Student: The target is a helix-turn-helix transcriptional regulator from Lactobacillaceae. Where does this antibody Fv meet it?

Target: MSFKDDIKTLRRQSNLTQEALAQKLHVTRQTVSTWETGKNMPSLETLHALSQLFNISLEKLLFNEEIAMKKDNIVVGLLV

Starting Fv: VH: QVQLVQSGGGVVQPGRSLKLSCLASGYTNDSYFMNWVKQRPGRGLEWIGRILWKFGNIHYNQDFKDRFTISRDKSKNTLYLQMNSLRPEDTAVYYCARDQDGPLDDWGQGTLVTVSS VL: DIQMTQSPSTLSASVGDRVTITCKASENIDDQLSWYQQKPGKAPKLLIYGASNLQTGVPSRFSGSGSGTDFTLTISSLQPDDFATYYCGQFEIAPGTFGQGTKVEVK

The predicted pose of the binder on its target:
């Protein structure tokens, strides 16, 4: 649910246009647009780069923060 | 479905403070910005700032940063604008607005603040 | 800061006219330009986002175009309900900025 919205808000919080983010990640602007519309997911390598760029854990980037915080009895890896 | 209901306005004297509220309802996720926008009578729109609801990060228009503070209370689903050291030029309608699918795609009804002697 | 310059500031038109409003950004904002309509005493209303995407419930006589720095809002056949003030805005790069507005009034 939240990845496409999180990527868009984190990009905007970082004051980056789609073009600027694409250049940093060595992808096209269209590729970034497909992530933000939910049409595609980045590769694992690109997700790691996004985690570094936004200074946010890969877990928070991929999963709902509330679910990650409430996982004392949850099966790991069920989300997203 | 989605509604932004504003409150907290009024008439105040210069130098005083006022806190505006914007109650949000109907939202199903928290990955969005909430914004404050100022409009002086007969004038254009002026962006004050925004808060990233999920993480709490704030961007300010530098013109307002010294006297205005944006905050939110997630448990009350309420956005706030704290306005200090109010001046006559702060007389305006203040809007809250959400950007989720489109930027500022949902607006509150506006709150009038009048600063006069 | 990204300045948004609208033209014209005021536009007189008749019902049925084709109306064109332009907005120029001081820096590239890709296609991330929004258009708003505001009537006296009311909150602004989003018409178009991403330069050309029509918001739900907005009549199809409204259209938008442009990318980079130059953007256009077009009303293909002006209706009585369309006399209002129009603003462009960008919110991709903080601080968010609006154009100064274009008042569309009865000729």
């Amino acid at each position: 649910m939240s990845f496409k919205d999180d990527i868009k808000t984190l990009r905007r919080q970082s004051n980056l246009t789609q073009e600027a983010l694409a250049q940093k990640l060595h992808v096209t602007r269209q590729t970034v647009s497909t992530w933000e519309t939910g049409k595609n997911m980045p590769s694992l390598e690109t997700l790691h780069a996004l985690s570094q760029l936004f200074n946010i854990s890969l877990e928070k980037l991929l999963f709902n923060e509330e679910i990650a915080m409430k996982k004392d009895n949850i099966v790991v890896g069920l989300l997203v | 479905q989605v509604q932004l209901v504003q409150s907290g306005g009024g008439v105040v004297q210069p130098g005083r403070s006022l806190k505006l509220s914007c109650l949000a309802s109907g939202y199903t996720n928290d990955s969005y910005f909430m914004n404050w926008v100022k409009q002086r009578p007969g004038r254009g729109l002026e962006w004050i700032g925004r808060i990233l609801w999920k993480f709490g990060n704030i961007h300010y228009n530098q013109d307002f940063k010294d006297r205005f503070t944006i905050s939110r209370d997630k448990s009350k689903n309420t956005l706030y604008l704290q306005m200090n050291s109010l001046r006559p030029e702060d007389t305006a309608v203040y809007y809250c607005a959400r950007d989720q699918d489109g930027p500022l795609d949902d607006w509150g009804q506006g709150t009038l603040v009048t600063v006069s002697s | 800061d990204i300045q948004m310059t609208q033209s014209p500031s005021t536009l007189s038109a008749s019902v049925g006219d084709r109306v064109t409003i332009t907005c120029k950004a001081s820096e590239n904002i890709d296609d991330q330009l929004s258009w708003y309509q505001q009537k006296p005493g009311k909150a602004p209303k989003l018409l178009i986002y991403g330069a050309s995407n029509l918001q739900t419930g907005v009549p199809s006589r409204f259209s938008g175009s442009g990318s980079g720095t130059d953007f256009t809002l077009t009303i293909s056949s002006l209706q009585p309900d369309d006399f209002a003030t129009y603003y462009c805005g960008q919110f991709e790069i903080a601080p968010g900025t609006f154009g100064q507005g274009t008042k569309v009034e009865v000729k």

Tutor: Mainly along the target's helix from Asp5 to Gln13 and the following loop, Asn15 to Thr17. Numbering is sequential along each chain. All structures and binding effects here are computed, not measured. Each mutant is compared with the reference, the best design so far.

Student: VL Asp30 hydrogen-bonds to the backbone of target Gln18 and Glu19 and rests against Arg29, though near Glu19's like charge. What does VL D30Y do?

Tutor: It is predicted to impair binding. No reliable pose emerges, so I can only suggest that a bulky ring cannot replace those polar contacts.

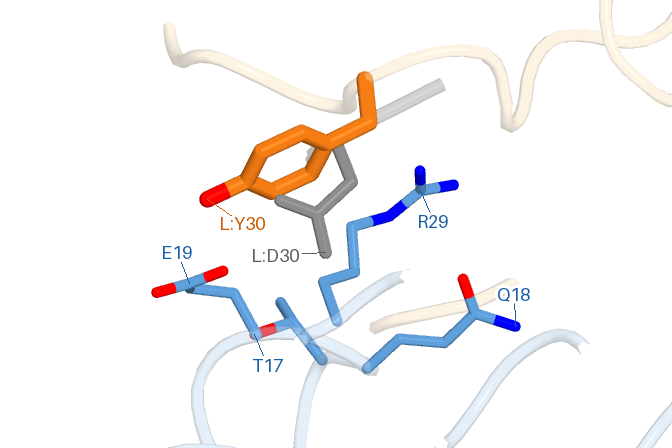
VL D30Y near target Thr17, Gln18, Glu19 and Arg29, with the old side chain gray, the new orange and the target blue. These views use one predicted model apiece and draw its polar contacts as dashes; the text counts only contacts that most of the models share.

Student: VH D99S removes a salt bridge to target Arg12. What follows?

Tutor: Predicted affinity is about unchanged. Ser99 makes no lasting contact and VH Ser31 loses hydrogen bonds. In possible compensation, VH Gln100's backbone bonds to Arg12 and VH Asp101 pairs with target Lys8, albeit near Asp5. The reference stays.

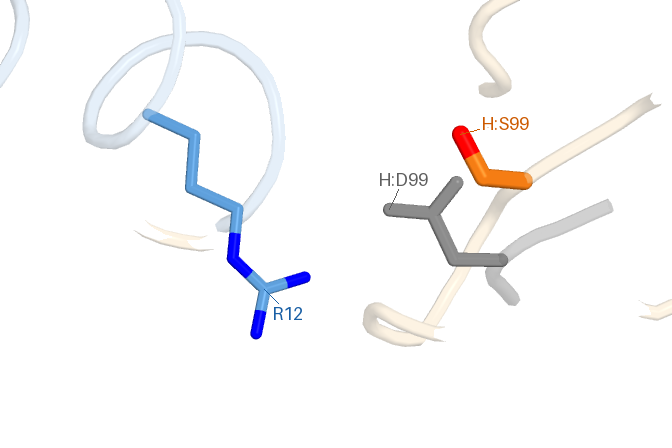
VH D99S beside target Arg12.

Student: VH Arg50 hydrogen-bonds to target Arg12's backbone, but their positive charges are close. How does VH R50I fare?

Tutor: Predicted affinity decreases, and the pose is uncertain. Perhaps arginine's reach and hydrogen bonding outweigh the repulsion.

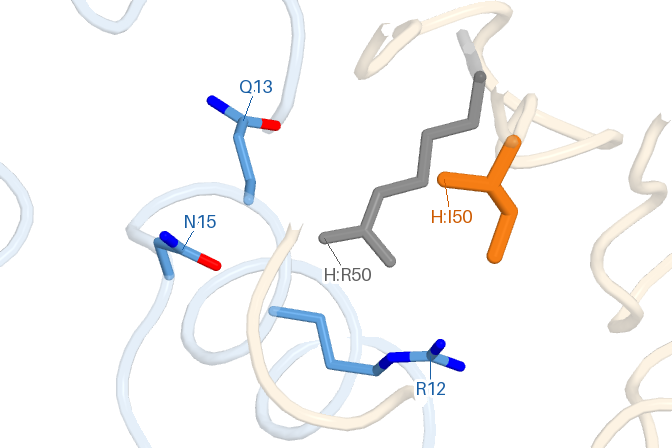
VH R50I with target Arg12, Gln13 and Asn15.

Student: And VH H59S? The histidine lies against target Gln13, hydrogen-bonding to its side chain and backbone.

Tutor: That is predicted to stabilize the complex, and becomes the reference. Ser59 keeps only the bond to the side chain. A smaller polar residue may supply it with less crowding.

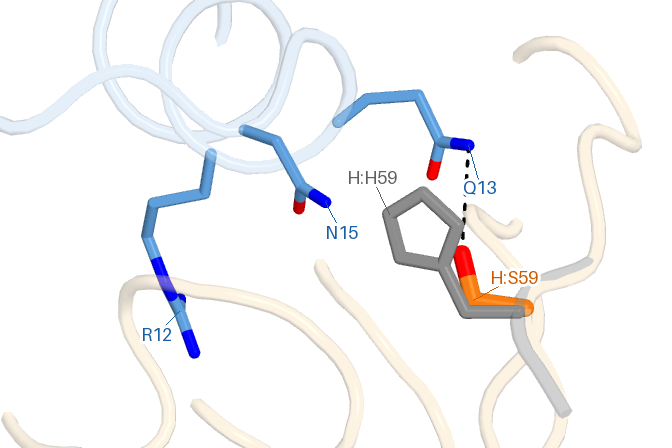
VH H59S with target Arg12, Gln13 and Asn15.

Student: VH Phe33 sits against target Thr9, Arg12 and Gln13. What happens with VH F33S?

Tutor: Predicted affinity decreases sharply. There is no trustworthy pose, but serine probably leaves a gap where the ring covered the helix.

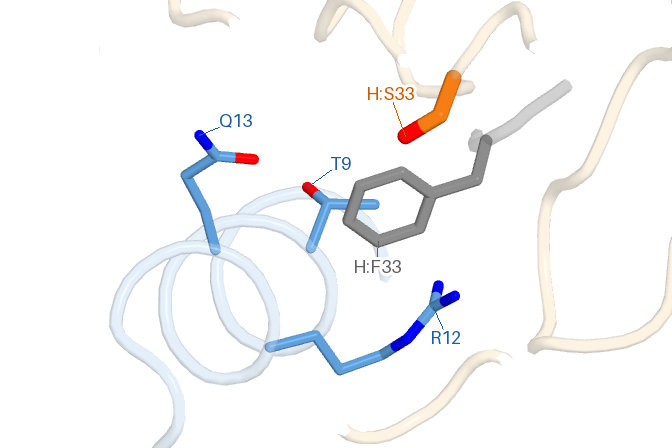
VH F33S with target Thr9, Arg12 and Gln13.

Student: What about VH F33V, facing those same residues?

Tutor: It is predicted to destabilize the complex, though less severely. Valine reaches only Thr9, and VH Ser31 loses contacts with target Asp5 and Asp6, while VH Lys54 gains some with Lys60 and Phe63. Valine seems too short to replace the ring, so Phe33 stays.

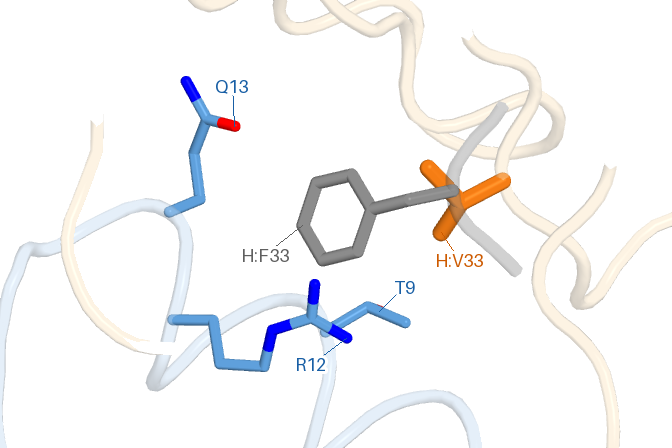
VH F33V with target Thr9, Arg12 and Gln13.

Student: Take VH N57L with VL E92D/I93K. On the target, Asn57 touches Gln13, Glu92 forms salt bridges with Arg11 and Arg12, and Ile93 lies along Asn15, Leu16 and Thr17.

Tutor: The combination is predicted to impair binding. Leu57 and Asp92 retain their partners and VH Leu52 gains target Leu10, but Lys93 merely grazes Asn15 and VH Ser31 loses its bond to target Asp5's backbone. Lost loop packing is a plausible cause, though no substitution is isolated.

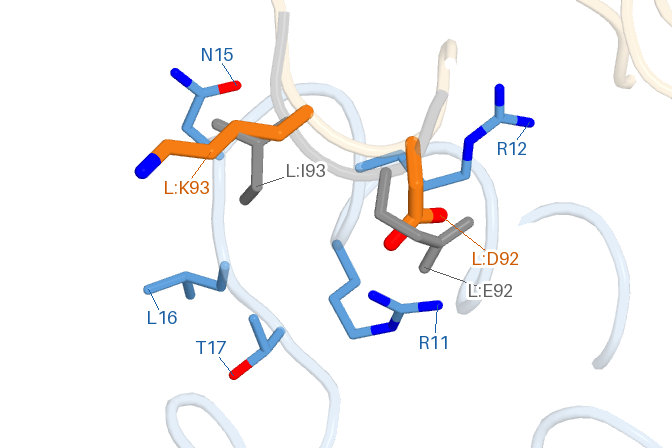
VL E92D/I93K with target Arg11, Arg12, Asn15, Leu16 and Thr17.

Student: How about VH N57Q with VL F91I/I93M? Asn57 and Ile93 start as before, and Phe91's backbone hydrogen-bonds to target Arg12.

Tutor: Predicted affinity increases, and all three enter the reference. Gln57 still touches Gln13, Ile91 keeps the backbone bond, and Met93 covers Asn15 and Leu16. VH Leu52 again gains Leu10. Flexible, nonpolar methionine may suit the loop, but the credit belongs to the set.

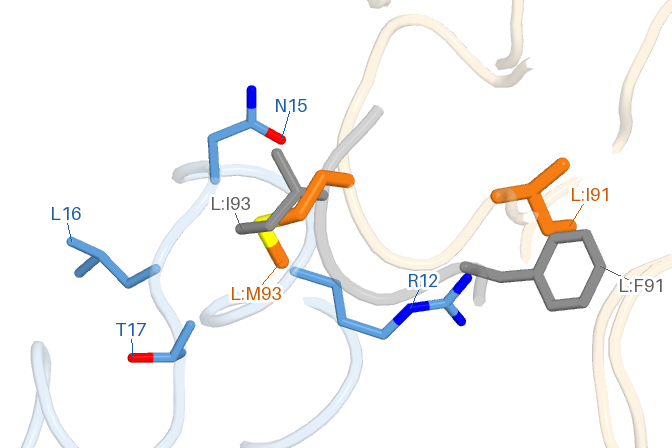
VL F91I/I93M with target Arg12, Asn15, Leu16 and Thr17.

Student: VH Pro103, in CDR-H3, has no persistent contact with the target. Does VH P103S matter?

Tutor: It is predicted to improve binding and is carried forward. Serine makes no such contact either, so the contacts don't explain the gain. A change in loop shape or flexibility is one possibility.

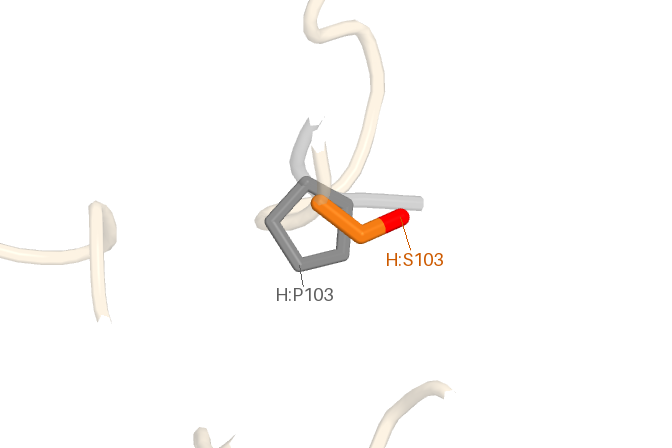
VH P103S, with no target residue close enough to draw.

Student: What of VH N29S with VL D30E? Asn29 just brushes target Asp5, and in this reference VL Asp30 has no stable partner.

Tutor: Predicted affinity holds about level, and the reference stands. Neither new residue engages the target, and VH Lys54 loses a hydrogen bond to target Ser2. Both positions appear peripheral in this pose.

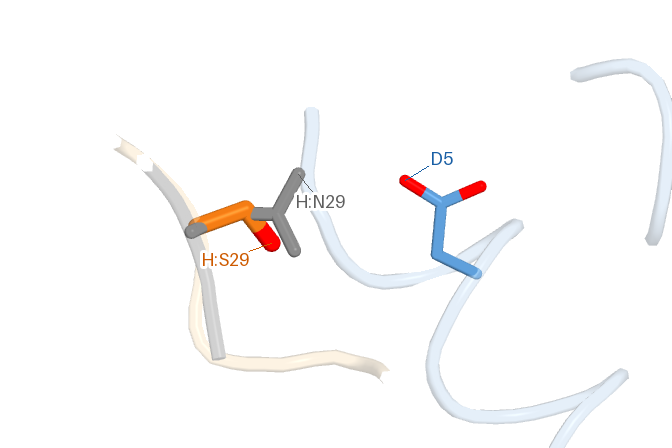
VH N29S near target Asp5.

Student: Suppose the mutant is VH N29S/L52V. Besides Asn29's light touch on Asp5, Leu52 nestles against target Thr9, Leu10 and Gln13.

Tutor: Little changes in predicted binding, so neither is kept. Ser29 has no regular partner, and Val52 keeps Thr9 and Gln13 but loses Leu10, suggesting that contact is dispensable.

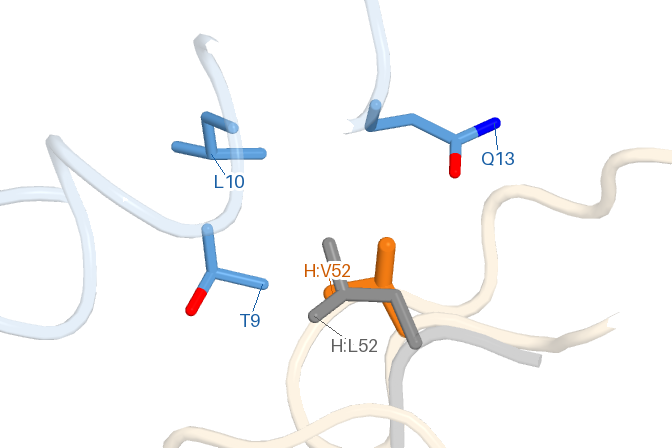
VH L52V with target Thr9, Leu10 and Gln13.

Student: VL M93N replaces the side chain covering target Asn15 and Leu16. What is the result?

Tutor: It is predicted to destabilize the complex. Asparagine only skims Asn15, as lysine did. This substitution comes alone, which strengthens the inference that the loop favors nonpolar packing here.

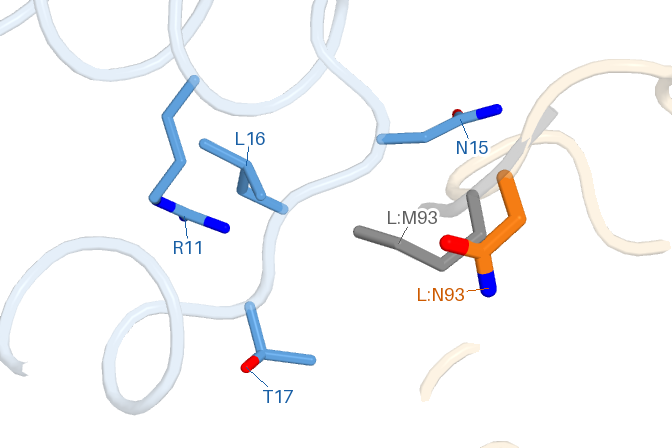
VL M93N with target Arg11, Asn15, Leu16 and Thr17.

Student: And VH F33L with VL D30E? Phe33 spans target Thr9, Arg12 and Gln13, while VL Asp30 remains unengaged.

Tutor: The complex is predicted to be about as stable, and the reference is retained. Leu33 touches only Gln13, while Glu30 forms a salt bridge with target Arg29. VH Arg50 gains hydrogen bonds to Gln13, VH Gln57 leaves it, and VH Lys54 trades target Ser2 for Asn64. Leucine may be bulky enough, or the new contacts may mask a loss.

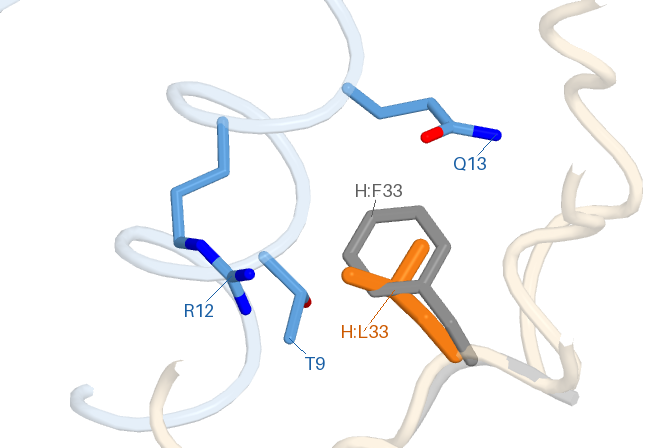
VH F33L with target Thr9, Arg12 and Gln13.

Student: What about VH N29S/L52I with VL D30E? Of the old residues, only Leu52 makes substantial contact, with target Thr9, Leu10 and Gln13.

Tutor: Predicted affinity is essentially the same, and nothing is adopted. Ile52 keeps those partners, Ser29 and Glu30 have none, and VH Ile58's backbone gains a bond to Gln13. Position 52 seems to accept various aliphatic shapes.

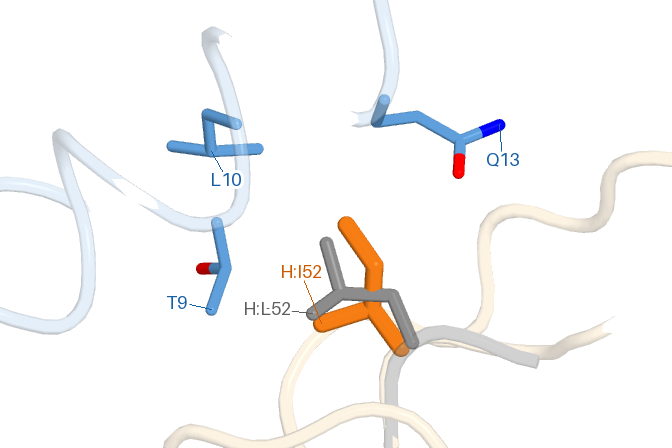
VH L52I with target Thr9, Leu10 and Gln13.

Student: VH Asp30 sits near the like charge of target Glu65, and VH Ile58 scarcely reaches Gln13. What does VH D30R/I58Y do?

Tutor: It is predicted to improve binding and becomes the reference. Arg30 lies against target Asp5 in a salt bridge, and Tyr58's backbone bonds to Gln13. VH Ser31 shifts its hydrogen bond from target Asp6 to Thr9 and presses against both. Exchanging repulsion for attraction probably helps, but the two substitutions cannot be separated.

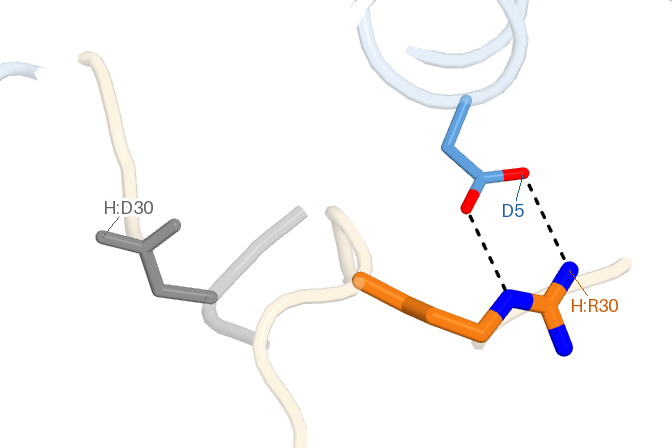
VH D30R beside target Asp5, with the old binder laid onto the new pose.

Student: Which design is best overall?

Tutor: That one, carrying VH D30R/N57Q/I58Y/H59S/P103S and VL F91I/I93M. Its predicted affinity is far above the starting design's, and its interface is modelled with confidence.

Final Fv: VH: QVQLVQSGGGVVQPGRSLKLSCLASGYTNRSYFMNWVKQRPGRGLEWIGRILWKFGQYSYNQDFKDRFTISRDKSKNTLYLQMNSLRPEDTAVYYCARDQDGSLDDWGQGTLVTVSS VL: DIQMTQSPSTLSASVGDRVTITCKASENIDDQLSWYQQKPGKAPKLLIYGASNLQTGVPSRFSGSGSGTDFTLTISSLQPDDFATYYCGQIEMAPGTFGQGTKVEVK

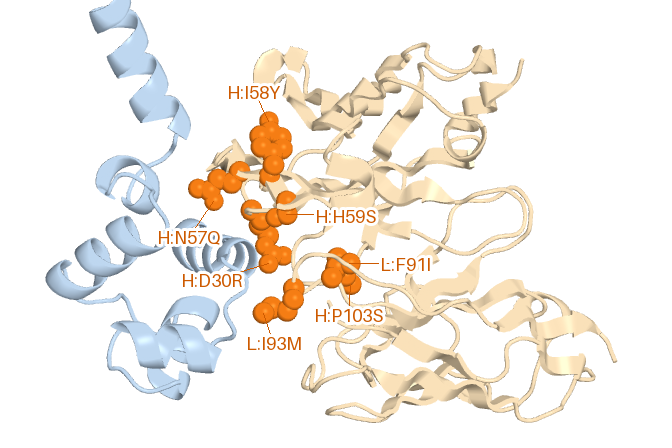
The final complex, with the target pale blue, the binder pale orange and the side chains that differ from the start as orange spheres.

Student: So what does this target want from a binder?

Tutor: The predictions favor nonpolar cover over target Thr9, Leu10 and Gln13: a large side chain at VH 33, an aliphatic one at VH 52, and VH Phe55 extending to target Ile56. They also favor a small polar residue at VH 59 for Gln13, and methionine or isoleucine at VL 93 against the Asn15 loop.

Around that core, the favored design matches charges. VH Arg30, Lys54 and Lys74 meet target Asp5, Asp6 and Glu65, respectively. VL Glu92 meets Arg11 and Arg12, joined at Arg12 by the apparently replaceable VH Asp99.

The predictions argue against small residues at VH 33, asparagine and probably lysine at VL 93, and trading the hydrogen-bonding VH Arg50 for isoleucine or VL Asp30 for tyrosine, even though both start near a like charge.